Client: The target is phosphoglycolate phosphatase from Lentisphaerota: MKDNHCVIFDLDGTLADTIRDIAASVNRTRQDYGLPELPIDQIVSYTGDGARKLLERSFTDHPIDWDEGLQKMIRHYYDHPAENTALYPGVAEGLAKLKAAGWKLAVVTNKPGIVAREILKALDIAKYLDDIIGGNDGFPLKPDPEAIFHLMKKYGTAPENAWILGDNHTDMNSAAMAGINGAYASWGFGFPADTVFKIKVDSFEQFTGCLLKGE

The starting minibinder is: PPSRLEVIRAVAAYVFKFDADPSPATKEEVLRGYRELRALFADDRESDPYKLLSALIAQLEAQ

Computed backbone of the complex, before any changes:
């Protein structure tokens, strides 16, 4: 049976520079509780581990009802999904090239799925993606590999033909836990910690070039 | 001195470490890390990294 190739992408810091809109959703939520804004670089350091952790870290000075706060923050983001969000250079072209080469393409993100889908639609790249899995879409958050195993089974992809591209430790750890190829995207705002990865890439074009040459 | 992105990443690692183990010992380790990192910017106390780390120290001390 012919094995399919696949790439599983993170969204934030990998496909799109989302930090300004993430920070806006946090700060609008803080305003709802009468709190001063946090600096954007502080909010950046809180991202990557899901919306609940982002919220909790952003409200250590004033604990709130976490369920209520989370709903408010997600609503703020949903209402303003891509106002200051742009694709990184080469992303749209690279996705089109991979799709034309027959690759299965997916997003797996710890960002809430309802928000992730709106962002990817607004950036006009949802059309290249075979699947989009976010937080609260029925899988544990990264680095848990369950969503990755689900997609590999769905696509018929052997581990040697599966890739994760991401900018954060959760991406590289999920690739390691799934036994697949991790590619570290050095252009994002996440951190790799002491994780292992197969390759480091400095642009989306370099990443697609590595994959398509290896075909 | 470290770049803006290097500071952000170091802070994120400390945030992750404290979240995984919010013990008093880890709190002291993280505070020490923030103070040591901030000291690298002591020549420009109006710089964004100095201000960021000062705010983080104050926030963690208040917990």
């Amino acid at each position: 049976m012919k094995d399919n190739h696949c790439v599983i992408f993170d969204l934030d810091g990998t496909l799109a520079d989302t930090i300004r809109d993430i920070a806006a959703s946090v700060n609008r939520t803080r305003q709802d509780y009468g709190l001063p804004e946090l600096p954007i670089d502080q909010i950046v350091s809180y991202t990557g581990d899901g919306a609940r952790k982002l919220l909790e870290r952003s409200f250590t000075d004033h604990p709130i009802d976490w369920d209520e706060g989370l709903q408010k923050m997600i609503r703020h983001y949903y209402d303003h999904p891509a106002e200051n969000t742009a694709l990184y250079p080469g992303v749209a072209e690279g996705l089109a090239k991979l799709k034309a080469a027959g690759w299965k393409l997916a997003v797996v993100t710890n960002k809430p799925g309802i928000v992730a889908r709106e962002i990817l639609k607004a950036l006009d790249i949802a059309k290249y993606l075979d699947d989009i899995i976010g937080g609260n879409d029925g899988f544990p958050l990264k680095p848990d590999p369950e969503a990755i195993f689900h997609l590999m089974k769905k696509y018929g992809t052997a581990p040697e033909n599966a890739w994760i591209l991401g900018d954060n430790h959760t991406d590289m750890n999920s690739a390691a836990m799934a036994g697949i190829n991790g590619a570290y995207a050095s252009w994002g705002f996440g951190f790799p910690a002491d994780t292992v990865f197969k390759i480091k890439v400095d642009s989306f074009e370099q990443f697609t070039g590595c994959l398509l040459k290896g075909e | 001195p470290p770049s803006r992105l290097e500071v952000i990443r170091a802070v994120a690692a400390y945030v992750f470490k404290f979240d995984a183990d919010p013990s008093p010992a880890t709190k002291e380790e993280v505070l020490r890390g923030y103070r040591e990192l901030r000291a690298l910017f002591a020549d420009d106390r109006e710089s964004d990294p100095y201000k960021l780390l000062s705010a983080l120290i104050a926030q963690l001390e208040a917990q």

Consultant: All structures and binding effects here are computed, and however believable, none is measured.

Client: What does D19->T + Q63->H do to the binder?

Consultant: It underperforms the starting design in silico. T19 touches the target's K53 and hydrogen-bonds to its R57, but gives up the salt bridge D19 makes with that arginine. H63 finds no steady partner. The lost charge pairing is the likelier cost.

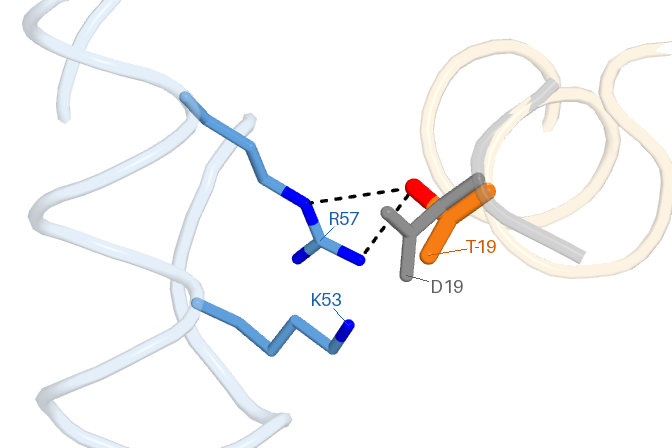
D19->T beside target K53 and R57, with old side chains gray, new ones orange and target residues blue. Here and below, any dashes link polar atoms that lie close in one sampled model; the text counts only contacts that most of the models share.

Client: And F16->H + L56->M?

Consultant: This pair is predicted to bind more tightly and becomes the baseline. In the first helix, H16 stays against target F191, with less contact at D49 and H169. In the third, flexible M56 keeps target Q42 and reaches Y46, which also gains a hydrogen bond from binder Q59. Better coverage of Y46 may explain the gain, though neither replacement is tested alone.

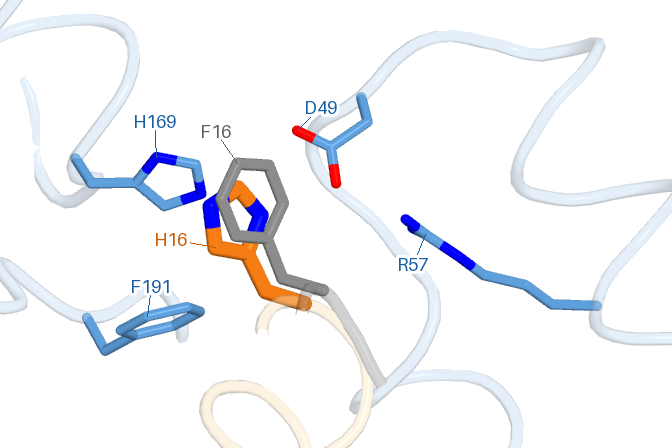
F16->H with target D49, R57, H169 and F191.

Client: How does F41->Y + Q59->E + Q63->R fare?

Consultant: It is superior by the score, so all three carry forward. Binder position 41, in the second helix, has no steady target contact either way. E59 keeps the hydrogen bond to target T60 but drops the one to Y46, while terminal R63 settles against T60. These modest shifts do not clearly explain the improvement.

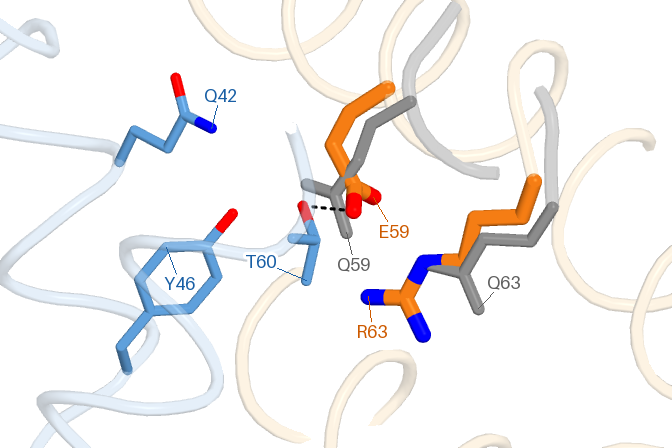
Q59->E and Q63->R with target Q42, Y46 and T60.

Client: What about A12->K + A55->V?

Consultant: It outperforms the baseline in silico and takes its place. K12 retains alanine's contacts with target S45 and F191, and is long enough to hydrogen-bond to T47 and the backbones of T47 and F189. V55 rests on target Q42, which alanine only grazes. Both plausibly help, although binder I8 loses contact with target V44 and S45.

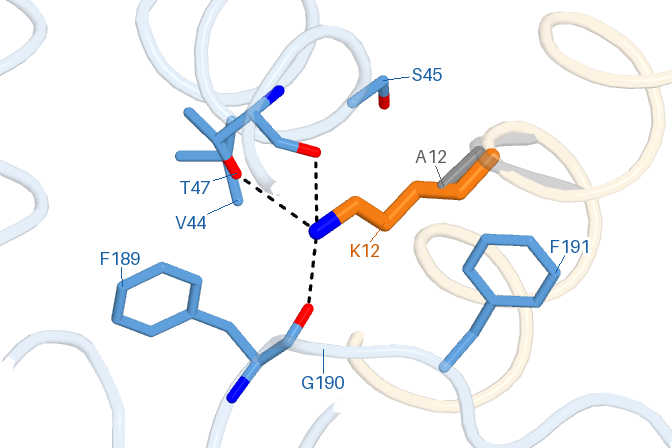
A12->K with target V44, S45, T47, F189, G190 and F191.

Client: What comes of A13->V + V15->F?

Consultant: Predicted binding is much weaker. The larger side chains keep the same target partners, F191 for position 13 and Y46 and R57 for position 15. Meanwhile binder V11 comes off target S45, and M56 off Q42 and Y46. The added bulk may prop the surfaces apart.

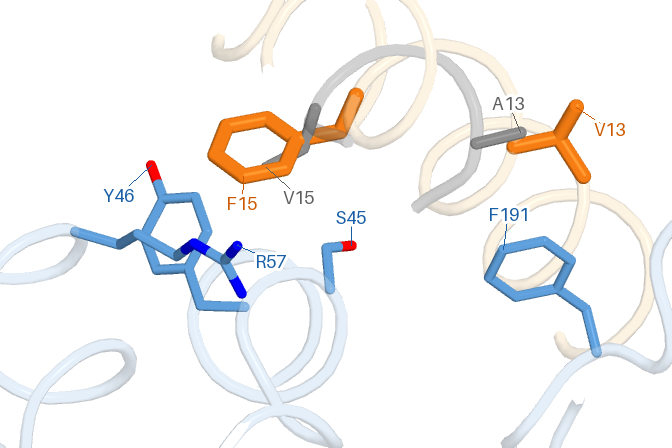
A13->V and V15->F with target S45, Y46, R57 and F191.

Client: And M56->L + E59->R?

Consultant: That round is far inferior by the score. L56 misses target Y46, and binder V55 slips off Q42. R59 still hydrogen-bonds to target T60 and adds a salt bridge with D61, but sits near the target's positive R30. Repulsion and thinner packing may outweigh the new bridge.

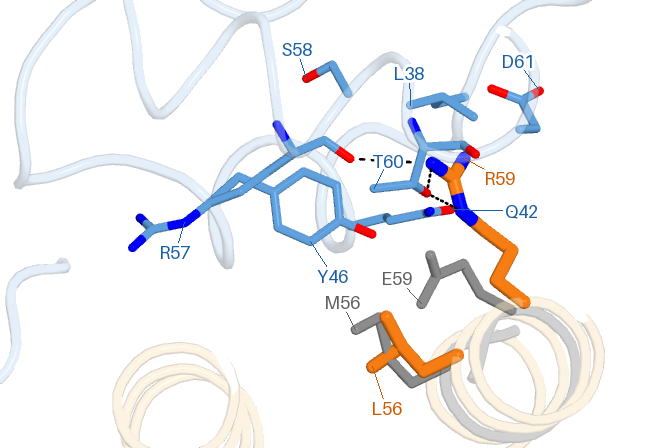
M56->L and E59->R with target Q42, Y46, T60 and D61.

Client: How about R4->L + L52->I + V55->A?

Consultant: It underperforms heavily in silico. L4 touches target D41 but cannot form arginine's salt bridge, and A55 hardly reaches target Q42. I52 lies against both, as leucine does. The lost bridge and shortened side chain are the visible suspects.

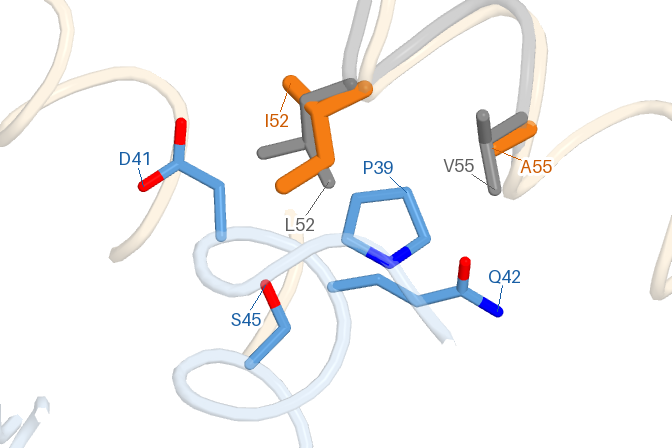
L52->I and V55->A with target P39, D41, Q42 and S45.

Client: What happens with R4->H + I8->Y + H16->T?

Consultant: The design is predicted to bind far more weakly. Y8 gains a hydrogen bond to target D41, but H4 loses the salt bridge there, and T16 only brushes target F191. Binder L5 and V11 also leave target F189 and S45, suggesting that the first helix sits less snugly.

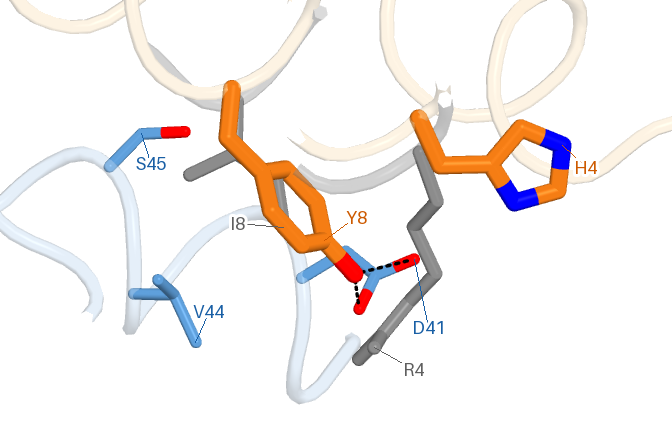
R4->H and I8->Y with target D41, V44 and S45.

Client: And V15->I + D19->S?

Consultant: By the score, it is greatly inferior. I15 trades target R57 for S45 while keeping Y46, and short, neutral S19 scarcely meets R57. Binder M56 also loses target Q42. As in the first round, removing D19 accompanies a decline, which suggests that R57 favors an acidic partner.

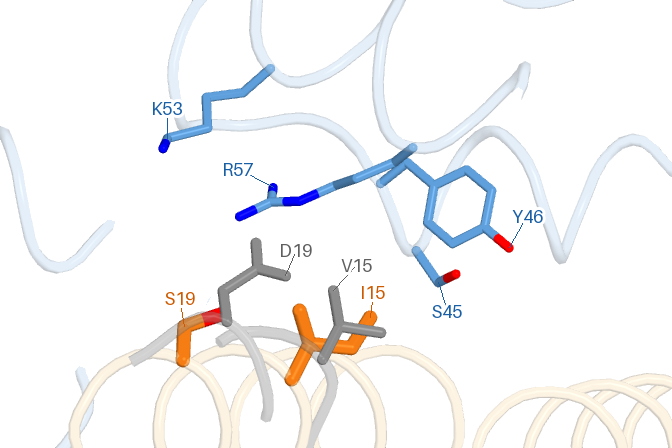
V15->I and D19->S with target S45, Y46, K53 and R57.

Client: Where does K12->M + V15->T land?

Consultant: Far below the baseline in silico. M12 lies along target S45, G190 and F191, but lacks the amino group that bonds to T47 and the F189 backbone. More polar T15 keeps target R57 and loses Y46. Either loss could matter, and methionine's similar length apparently does not compensate.

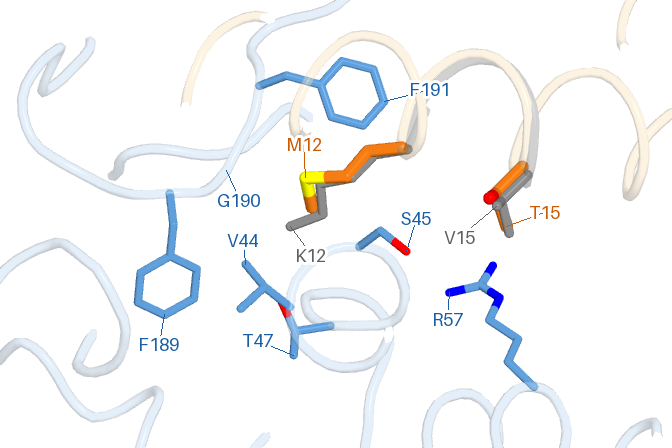
K12->M and V15->T with target S45, T47, R57, F189, G190 and F191.

Client: What about R4->L + V55->L + M56->F?

Consultant: Much weaker binding is predicted. L4 gives up the salt bridge to target D41, and L55 shifts from Q42 to P39. F56 covers target Q42, S45 and Y46, yet binder V11 and V15 lose S45 and Y46 respectively. The rigid ring may be displacing its neighbors.

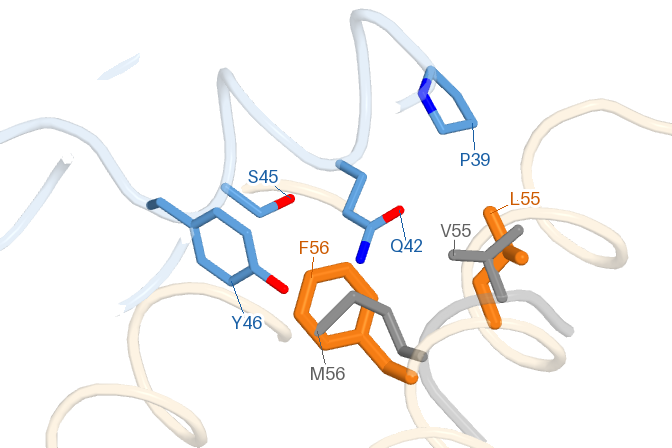
V55->L and M56->F with target P39, Q42, S45 and Y46.

Client: How does H16->Y + L52->Q do?

Consultant: It is inferior by the score, and by a wide margin. Y16 adds hydrogen bonds to target D49 and H169, and Q52 to S45 and the D41 backbone. However, binder V55 leaves target Q42 and E59 loses its bond to T60. Polar groups must shed water to enter an interface, so the new bonds may not repay that cost.

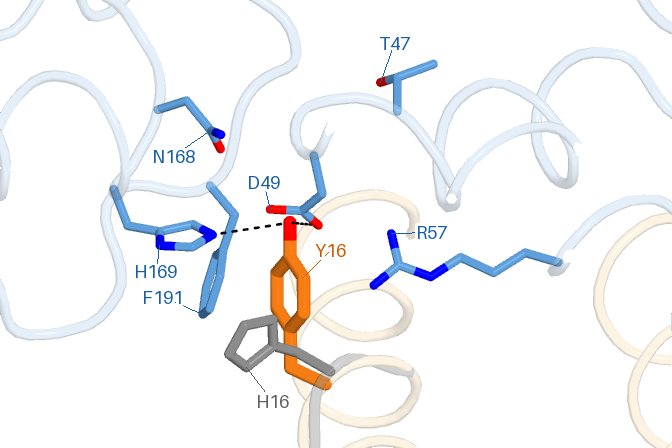
H16->Y with target D49, H169 and F191.

Client: And L5->Q + L52->I?

Consultant: This underperforms the baseline in silico. Q5 exchanges leucine's nonpolar contact with target F189 for hydrogen bonds to the backbones of S186 and G188. I52 keeps target D41 and Q42. Leaving the F189 ring may be the cost, though isoleucine's poorer fit to a helix could contribute.

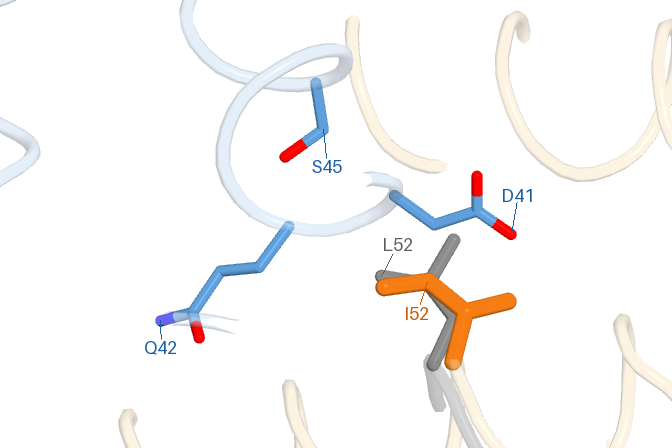
L52->I with target D41, Q42 and S45.

Client: What is the effect of I8->V + R9->H?

Consultant: It is predicted to bind more weakly. V8 loses target D41 and only skims V44 and S45. Arginine at 9 hydrogen-bonds to target Y184 and the backbones of S186, G188 and G190. Shorter H9 keeps only the G190 bond while lying against F191 and P192, so it probably anchors this loop less well.

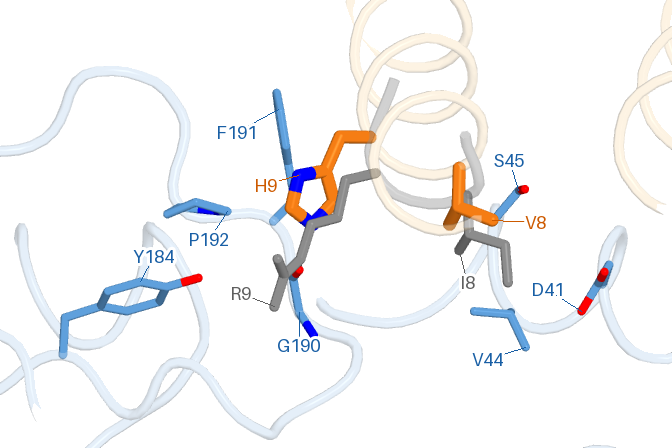
I8->V and R9->H with target D41, V44, S45, Y184, G190, F191 and P192.

Client: How about R4->K + I8->D?

Consultant: It underperforms sharply in silico. K4 preserves the salt bridge with target D41, but D8 puts a negative charge beside that same aspartate, where isoleucine offers nonpolar contact. Binder L5 and V11 lose target F189 and S45. Repulsion is the likeliest explanation.

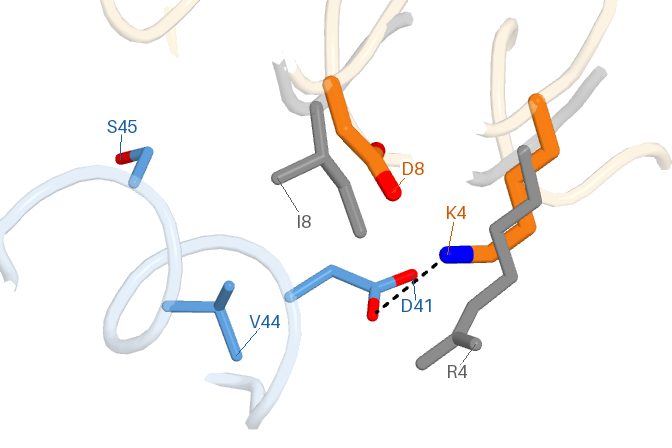
R4->K and I8->D with target D41, V44 and S45.

Client: And M56->R + E59->Q?

Consultant: The result is far inferior by the score. Both new side chains hydrogen-bond to target Y46, but methionine's packing against Q42 and Y46 disappears, as does the bond from position 59 to T60. This patch seems to prefer nonpolar cover from position 56.

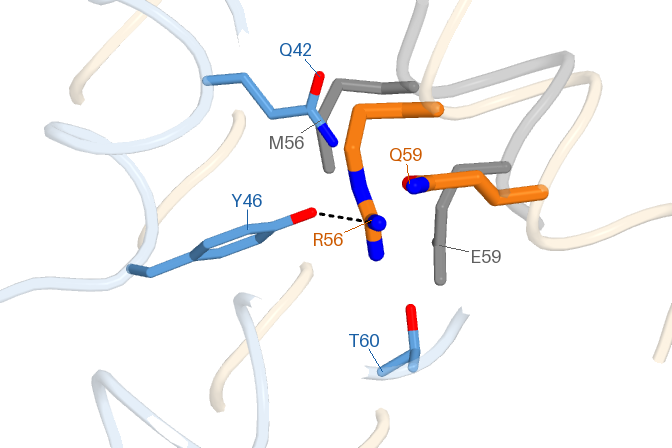
M56->R and E59->Q with target Q42, Y46 and T60.

Client: What does R9->K + V11->T give?

Consultant: It performs about the same in silico, and the baseline stays. K9 keeps hydrogen bonds to target Y184 and the S186 backbone, but not those to G188 and G190. T11, shaped like valine, adds one to target S45, while binder M56 loses Y46. Both replacements may be tolerated, or their effects may cancel.

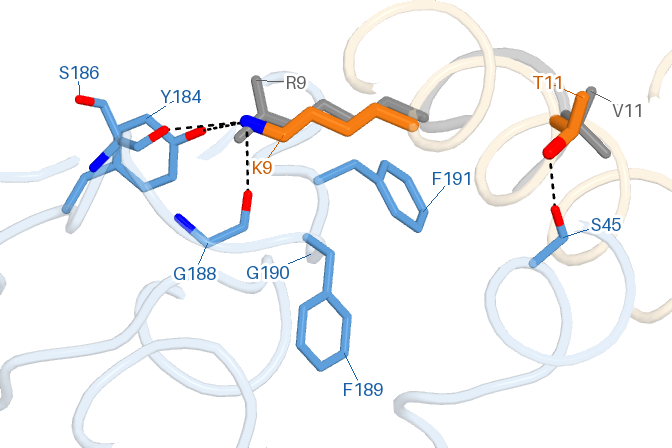
R9->K and V11->T with target S45, Y184, S186, G188, G190 and F191.

Client: And I8->V + M56->V?

Consultant: Weaker binding is predicted. V8 touches target D41, V44 and S45, so it shows no obvious deficit here. V56, however, misses target Y46 and hardly meets Q42, suggesting that valine is too short for that position.

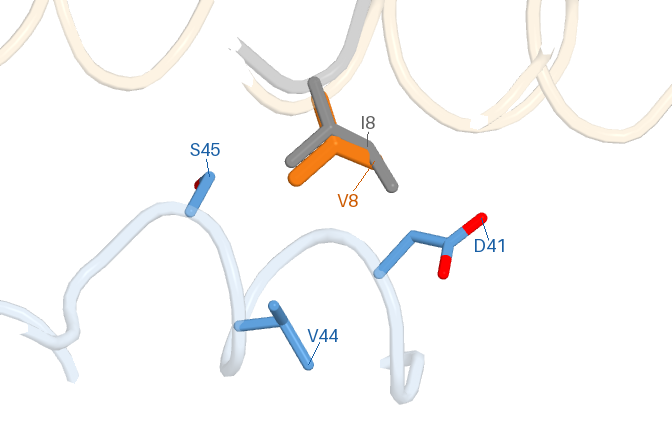
I8->V with target D41, V44 and S45.

Client: Which design is best overall?

Consultant: The baseline from round four, carrying A12->K + F16->H + F41->Y + A55->V + L56->M + Q59->E + Q63->R. It far outperforms the start in silico, with a confidently modelled interface: PPSRLEVIRAVKAYVHKFDADPSPATKEEVLRGYRELRALYADDRESDPYKLLSVMIAELEAR

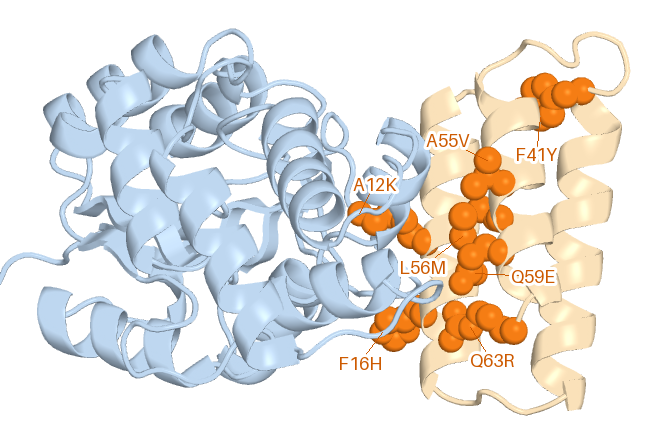
The final complex, target pale blue and binder pale orange, with side chains changed from the start as orange spheres.

Client: So what does this target want from a binder?

Consultant: Since replacements always come in groups, each preference is an inference. On the first helix, the predictions favor opposite charges at either end: binder R4 against target D41, and D19 against target R57. Between them they favor long, basic hydrogen-bond donors, with K12 reaching target T47 and F189, and arginine or perhaps lysine at 9 holding Y184 and the following loop. Modestly sized side chains complete the fit: L5 on target F189, I8 on D41, V11 on S45, A13 and H16 on F191, and V15 on Y46 and R57.

On the third helix, they favor nonpolar L52, V55 and M56 around target Q42, with methionine extending to Y46 and E59 bonding to T60. They disfavor an acid at binder position 8, arginine at 56 or 59, extra bulk at 13 or 15, and new hydrogen bonds bought at the expense of existing packing or salt bridges.